# Design review: a nanobody against a DUF6894 domain-containing protein

The surface this nanobody covers combines a helical face, neighboring strands and an acidic loop. It belongs to a DUF6894 domain-containing protein from the Rhizobium/Agrobacterium group. All structures and outcomes here come from computation, not experiment.

Target sequence: MTEFYFNIVTAAGTILDDEGTDLRDLDIAQTQAVKDVRALMSDAILGGRDISGRVVEICDSSGEVLRTVPFMDTFTRES

Starting nanobody: QVQLVESGGGLVQAGGSLRLSCAASGSTSSIRNMGWYRQAPGKQRELVAAISRRGLPLYADSVKGRFTISRGNAKNTVYLQMNSLSVEDTAVYYCAAATSPILWRMLARSAVDYWGQGTQVTVSS

Structure prediction before any mutation:
Amino acid sequence: MTEFYFNIVTAAGTILDDEGTDLRDLDIAQTQAVKDVRALMSDAILGGRDISGRVVEICDSSGEVLRTVPFMDTFTRES
Amino acid sequence: QVQLVESGGGLVQAGGSLRLSCAASGSTSSIRNMGWYRQAPGKQRELVAAISRRGLPLYADSVKGRFTISRGNAKNTVYLQMNSLSVEDTAVYYCAAATSPILWRMLARSAVDYWGQGTQVTVSS
């Protein structure tokens, strides 16, 4: 188990995760972040807002960014 | 199973205050985040405020500075102090609880696992 921190970078600034979550590994952390991001975008679309320009930064306890998850990368656009 | 019971709603004049309470019962150790949503007639249910396991709050822009969310010592009760109420705050207020989200500060509606019955808040001019 490792503690991960999930910051959200927005146009207005970064929303810091100062609580953290114990997860097995970084791949699980990314999978959970993708699930949450899709939920957030679904809510935003219902409200007529596009938040797909945001990014999740998955960080360790020192604040080092281990992986990024752009909201745009969590779904596939129809071509 | 978790049950959420709201109380404290009612009728209040503009500029007034109300305090909402929500008590959780059942398998409450699984709850990570709690919060309040509201739904006005003809509108979508929207986030008002959320609070983490550590008691760290998040507010919708429309209520910042007027509303305060807090969590009781046992972490099974949340409160919403609503000050400087206006007619735009008229809605049914729902307590919400979630067990799995890791983006704790952003309590997405679709990530809510348990909803209360709702309590009516009516603000008269």
């Amino acid at each position: 188990m490792t503690e991960f921190y999930f910051n959200i970078v927005t146009a207005a600034g970064t929303i810091l995760d100062d609580e953290g979550t114990d997860l097995r590994d970084l791949d699980i952390a990314q999978t959970q972040a993708v699930k949450d991001v899709r939920a957030l975008m679904s809510d935003a679309i219902l409200g007529g807002r596009d938040i797909s320009g945001r990014v999740v930064e998955i960080c360790d306890s020192s604040g080092e960014v281990l992986r990024t998850v752009p909201f745009m990368d969590t779904f596939t656009r129809e071509s | 199973q978790v049950q959420l019971v709201e109380s404290g709603g009612g009728l209040v004049q503009a500029g007034g205050s109300l305090r909402l309470s929500c008590a959780a019962s059942g398998s409450t150790s699984s709850i990570r985040n709690m919060g309040w949503y509201r739904q006005a007639p003809g509108k979508q249910r929207e986030l008002v405020a959320a609070i983490s396991r550590r008691g760290l709050p998040l507010y919708a822009d429309s209520v910042k500075g007027r509303f305060t969310i807090s969590r009781g010592n046992a972490k099974n009760t949340v409160y919403l102090q609503m000050n400087s109420l206006s007619v735009e705050d008229t809605a049914v207020y729902y307590c919400a609880a979630a067990t799995s989200p890791i983006l704790w500060r952003m309590l997405a509606r679709s990530a809510v696992d348990y909803w209360g019955q709702g309590t009516q808040v009516t603000v008269s001019s």

Numbering is sequential along each chain and follows no antibody scheme. At the start, the binder's CDR2 meets the target loop at Asp18 and Glu19, while CDR3 covers strand residues Phe6, Ile8 and Ile15 and the helical face from Gln32 to Asp43. Each round makes replacements in the incumbent, the best design so far, and is judged against it.

## The CDR3 footprint and its flanks

In round 1, swapping in I102W+M106W+A108I+R109Y is predicted to leave a weaker binder. The original residues touch target Phe6, Ile8 and the helical face, but the variant cannot be placed reliably, so its contacts are unknown. Added bulk may crowd the interface, though no single replacement can be blamed. The starting design stays.

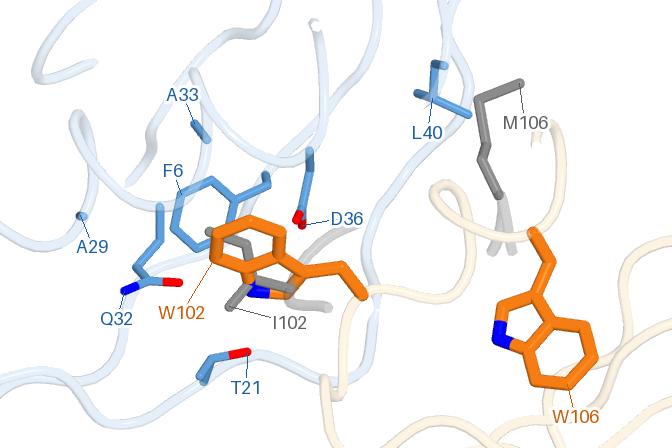
I102W+M106W laid onto the earlier pose, with old side chains gray, new ones orange, and target residues including Phe6, Asp36 and Leu40 blue. Throughout, dashed lines are the polar contacts of just the one model drawn; the text goes by what most predictions agree on, which may be fewer bonds.

For R32S+L56D, round 2 computes weaker binding. Binder Arg32 and Leu56 only graze target Thr21 and Asp18, respectively, and the variant has no dependable pose. Removing a positive charge and adding a negative one beside an acidic loop is a plausible cause. Neither replacement is kept.

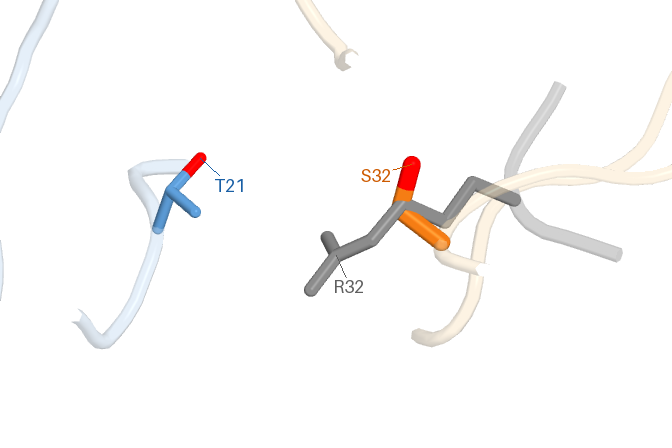
R32S beside target Thr21.

In round 3, R53M+P101N+I102W+S110G is predicted to be roughly neutral for binding. The binder repositions, and its Trp102 lies against target Phe6, Thr21, Gln32 and Asp36, with a hydrogen bond to Thr21. Meanwhile, Met53 gives up the arginine's salt bridge to target Glu19. Gains and losses may cancel, and the incumbent stands.

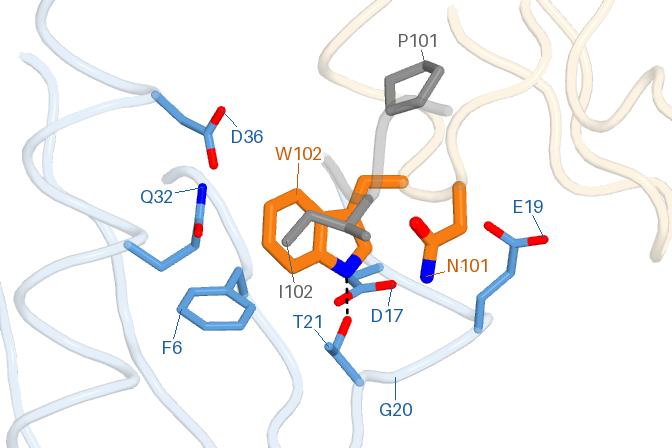
I102W+P101N near target Phe6, Glu19, Thr21 and Asp36, with the old binder laid onto the new pose.

With T28I+I102R, in round 4, the modelled binder holds the target far more firmly. Binder Ile102 offers a nonpolar side chain to target Phe6 and Gln32. In an altered pose, Arg102 still covers Phe6, reaches Asp17, hydrogen-bonds to Thr21 and forms a salt bridge with Asp36. Arginine's aliphatic stem and charged tip seem well suited to an aromatic ring surrounded by polar and acidic groups. Position 28 makes no lasting contact either way, so Arg102 is the likelier contributor, although it is not tested alone. Both replacements enter the incumbent.

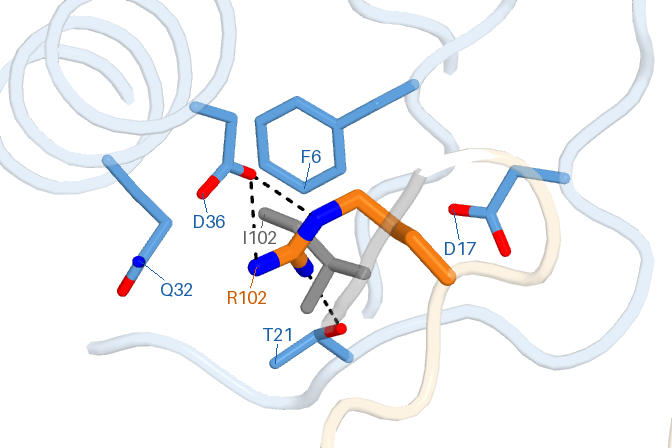
I102R among target Phe6, Asp17, Thr21, Gln32 and Asp36, with the old binder laid onto the new pose.

## The acidic loop and the site around target Phe6

Round 5 sets L56Q+L58K against the incumbent: predicted binding is far weaker. Binder Leu56 rests against target Leu16 and Asp18, whereas glutamine retains only Asp18. Lys58 also loses the leucine's light contact with target Ile15. Polar side chains probably serve this hydrophobic edge poorly, and both leucines stay.

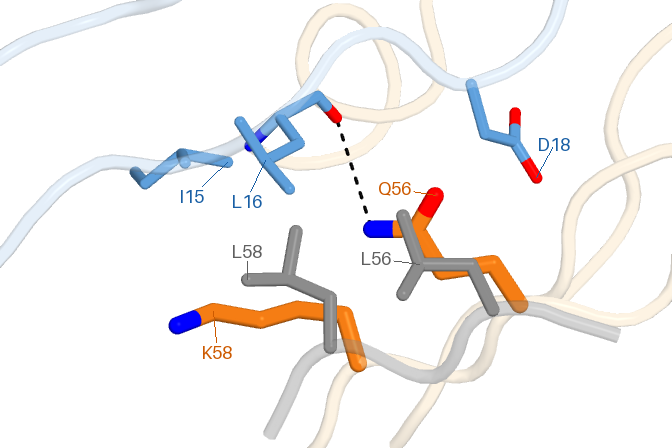
L56Q+L58K beside target Ile15, Leu16 and Asp18.

Swapping in R53L+L58F+P101L+R109N in round 6 is expected to weaken the binder. Its Phe58 and Leu101 gain packing against target Ile15 and Thr21, but two salt bridges disappear, from binder Arg53 to target Glu19 and from binder Arg109 to target Asp43. Asn109 preserves the backbone hydrogen bond. The extra packing apparently cannot repay the lost charge pairs, and the set is dropped.

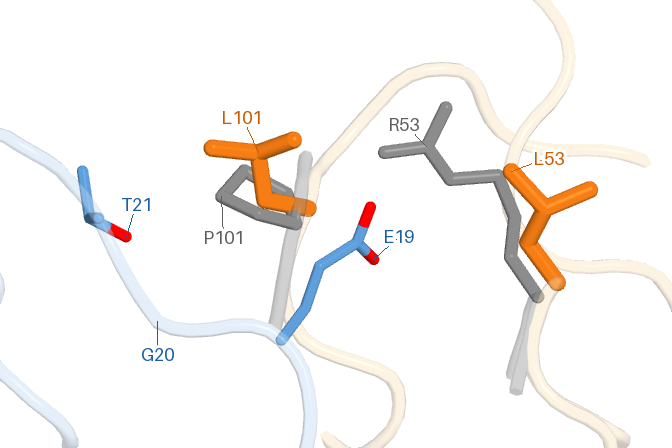
P101L+R53L near target Glu19, Gly20 and Thr21.

In round 7, R102N+W104V is computed to be unfavorable for binding. In the incumbent, Trp104 spans target Phe6, Ile8, Ile15, Asp36 and Leu40 and hydrogen-bonds to the Phe6 backbone. Valine, smaller and without a side-chain donor, reaches only the isoleucines. Binder Asn102 keeps just the contact with target Asp17. Either loss could explain the result, and the incumbent is unchanged.

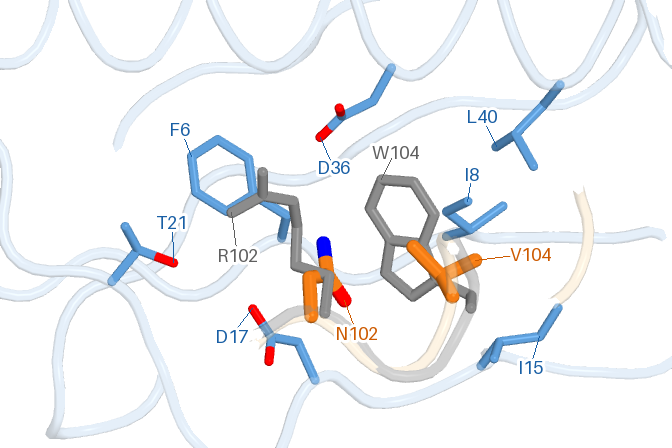
W104V+R102N among target Phe6, Ile8, Ile15, Asp17, Asp36 and Leu40.

With R32E+R53G, in round 8, the binder is predicted to hold the target far less firmly. Both of the incumbent's arginines form salt bridges with target Glu19. Glycine removes one, and glutamate turns the other into a close approach of like charges. Exchanging attraction for repulsion would account for the large setback, and the arginines remain.

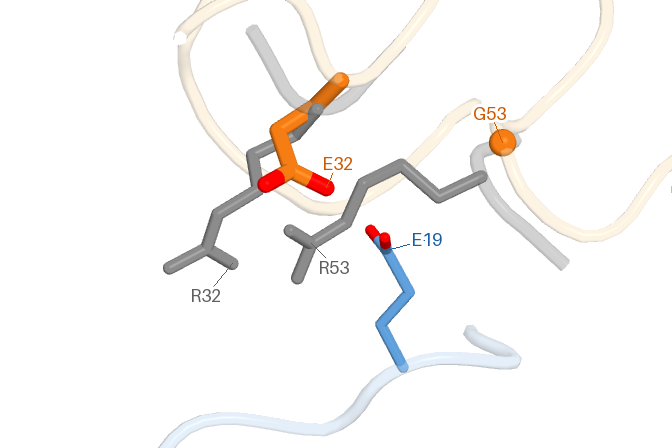
R32E+R53G around target Glu19.

Round 9 compares R54K+R102G with the incumbent: weaker in the model. Binder Lys54 preserves the hydrogen bond to the backbone of target Asp18. Gly102, having no side chain, abandons target Phe6, Thr21 and Asp36, which makes it the likelier cause. The pair is set aside.

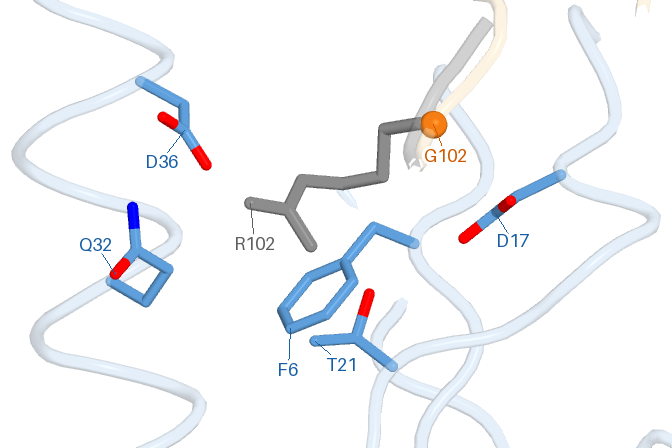
R102G among target Phe6, Asp17, Thr21 and Asp36.

In round 10, swapping in L56G+R102Y lowers predicted affinity. Binder Tyr102 still meets target Phe6 and Asp17, but offers Asp36 a hydrogen bond in place of a salt bridge and loses the bond to Thr21. Binder Gly56 bonds to target Asp18 through its backbone while giving up Leu16. Lost charge and lost packing may both matter, and neither replacement advances.

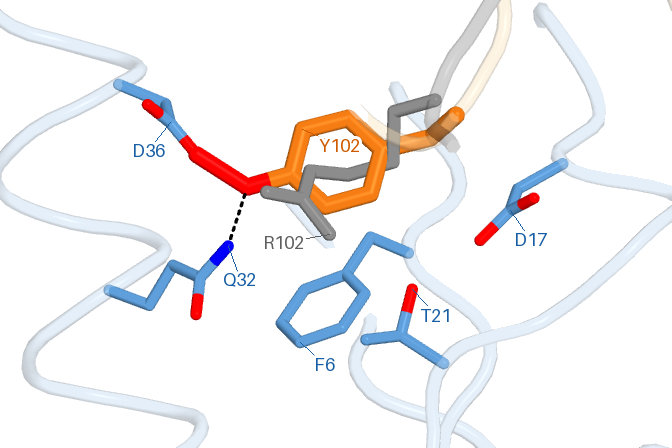
R102Y among target Phe6, Asp17, Thr21 and Asp36.

## CDR2 and the margins of CDR3

Computed for R54K+T99D in round 11: tighter binding. Binder Lys54 keeps the hydrogen bond to the backbone of target Asp18 and adds packing against that residue. Position 99 has no persistent contact as threonine or aspartate. The new packing may help, but an indirect effect of Asp99 on CDR3 is also possible. Both carry forward, and the presence of Lys54 here reinforces the suspicion of Gly102 in round 9.

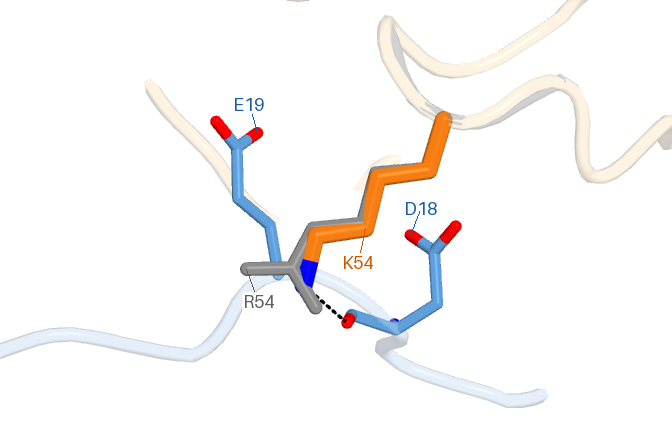
R54K beside target Asp18 and Glu19.

In round 12, S52G+P57T+A98S+V112A is predicted to be favorable for binding. None of the new residues engages the target consistently. Binder Arg53 gains packing against target Glu19, but positions 52 and 54 lose their hydrogen bonds to target Asp18. The contacts do not readily explain the gain, which may reflect a change in loop shape or flexibility. All four replacements join the incumbent.

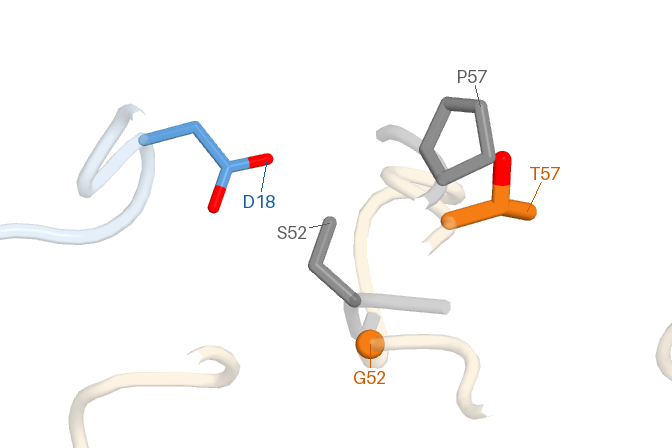
S52G+P57T with target Asp18.

With I28T+R53S+S100R+A111S, in round 13, the modelled binder holds the target less firmly. Among the replaced residues, only Arg53 is in sustained contact, and serine loses both its packing and its salt bridge with target Glu19. The new Arg100 finds no regular partner on the target, suggesting that positive charge needs the proper placement to help. The incumbent stays.

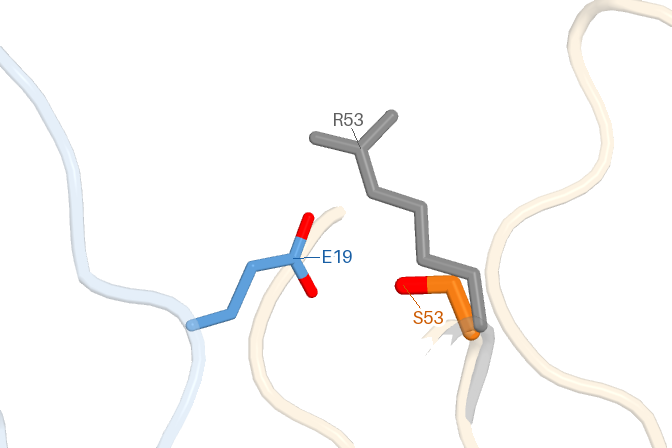
R53S beside target Glu19.

## Target Asp36 and the edge from Ile15 to Glu19

Round 14 weighs L58N+R105K against the incumbent: far weaker by prediction. Binder Lys105 retains the arginine's packing and salt bridge with target Asp36, while Asn58 loses a glancing contact with target Ile15. Elsewhere, binder Arg102 loses a hydrogen bond that it makes to target Gln32 in the incumbent, and binder Ala108 leaves target Leu40. These modest changes do not fully explain so large a decline. The variant is discarded.

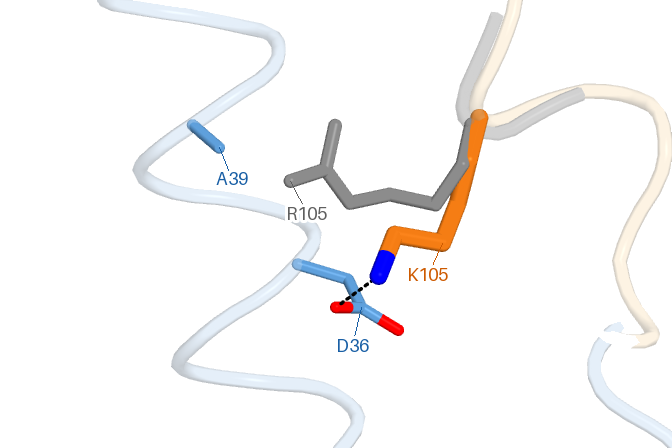
R105K near target Asp36 and Ala39.

Swapping in L56I+R105K in round 15 is expected to leave a far weaker binder. Ile56, although hydrophobic, loses the leucine's contact with target Leu16, so side-chain shape may count here. Binder Lys105 again pairs with target Asp36, and the bond from binder Arg102 to target Gln32 again disappears. The two effects cannot be separated, and neither replacement is kept.

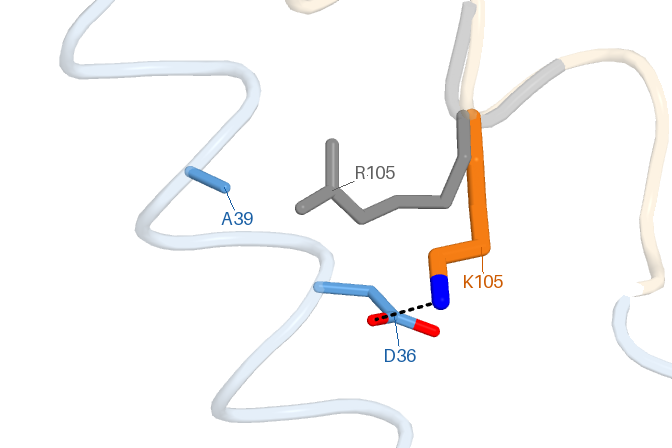
R105K with target Asp36 and Ala39.

In round 16, I28T+K54R+R102I+L107E is computed to be strongly unfavorable for binding. Binder Ile102 touches target Phe6, Gln32 and Asp36 but cannot reproduce the arginine's polar bonds, and binder Glu107 brings an acid near target Asp43. The nanobody settles differently: its Arg54 pairs with target Glu3 and Asp22, while its Arg32 and Arg53 lose their salt bridges to Glu19. The new pairs apparently do not compensate, and the incumbent holds.

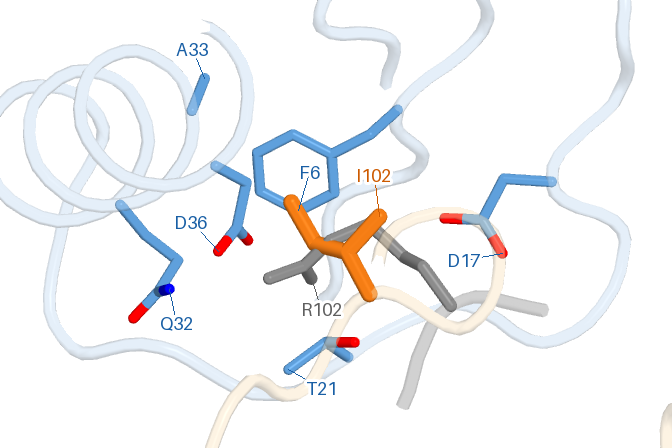
R102I among target Phe6, Thr21, Gln32 and Asp36.

With D99T+R102I, in round 17, the binder is predicted to grip the target far less firmly. Of the arginine's target partners, Ile102 retains only Phe6. The binder moves again, and its Arg53 loses the salt bridge to target Glu19. Position 99 still has no stable contact, so this round and the previous one point to Arg102 as an anchor for the pose, without excluding a role for Asp99. Both reversions are rejected.

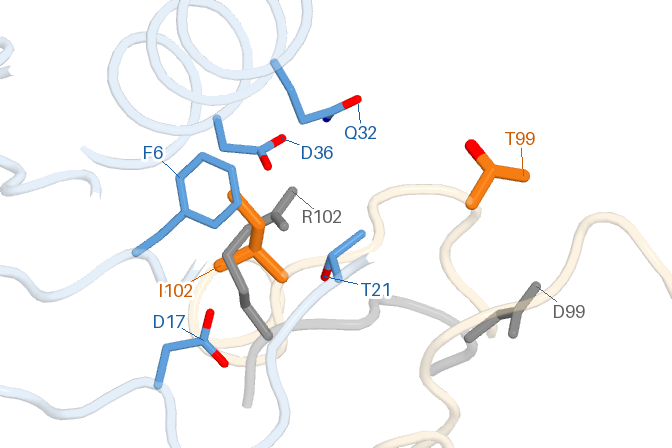
R102I+D99T with target Phe6, Asp17, Thr21, Gln32 and Asp36.

For N33Q+R105K, round 18 computes weaker binding. Binder position 33 only brushes target Glu19 before and after, and Lys105 keeps the salt bridge to target Asp36, although binder Arg53 loses its packing against Glu19. Every variant with Lys105 fares worse, which suggests that arginine's broad, flat tip supplies something beyond charge. Its direct contacts do not show what, and R105K is never tested alone. The incumbent remains.

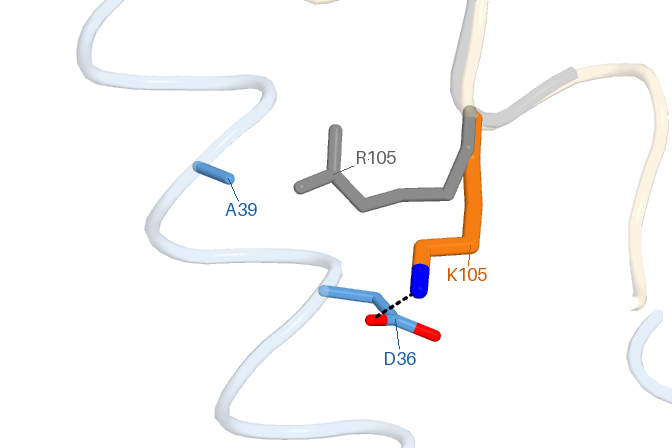
R105K beside target Asp36 and Ala39.

## The whole interface

The best design is the incumbent from round 12, carrying T28I+S52G+R54K+P57T+A98S+T99D+I102R+V112A. It is predicted to bind far better than the starting nanobody, and its interface is modelled with confidence.

Final nanobody: QVQLVESGGGLVQAGGSLRLSCAASGSISSIRNMGWYRQAPGKQRELVAAIGRKGLTLYADSVKGRFTISRGNAKNTVYLQMNSLSVEDTAVYYCAASDSPRLWRMLARSAADYWGQGTQVTVSS

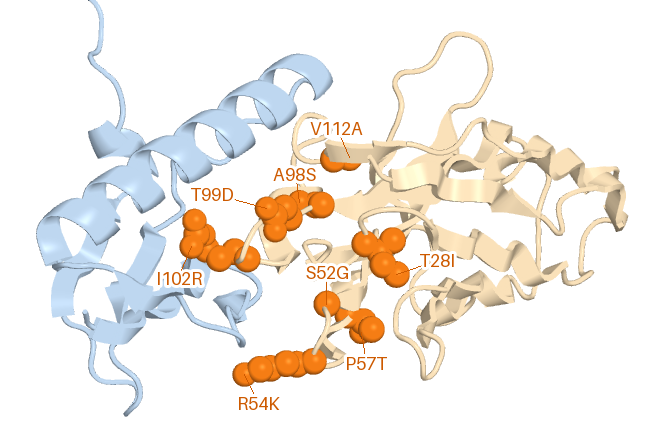
The final complex, with the target pale blue, the binder pale orange, and side chains that differ from the start as orange spheres.

The predictions favor a binder that pairs positive side chains with this target's acids while covering the hydrophobic patch between them. The best-supported choice is arginine at binder position 102, which lies against target Phe6 and Asp17 and bonds to Thr21, Gln32 and Asp36. Arginines are also favored at binder positions 32 and 53 for target Glu19, at 105 for Asp36 and at 109 for Asp43, while lysine serves at 54 beside Asp18 and Glu19.

For packing, the models favor tryptophan at binder position 104, covering target Phe6, Ile8, Ile15 and Leu40 and donating a hydrogen bond to the Phe6 backbone. They also retain leucine at 56 against target Leu16, leucine at 58 near Ile15, and a small alanine at 108 against Leu40 and Asp43.

The predictions argue against placing acids near the target's acidic loop, trading salt bridges for nonpolar contact, shrinking binder residues 102 and 104, or enlarging several CDR3 residues at once. Even conservative exchanges, such as isoleucine at 56 or lysine at 105, deserve caution. Because every round combines replacements, each preference for a single position remains an inference.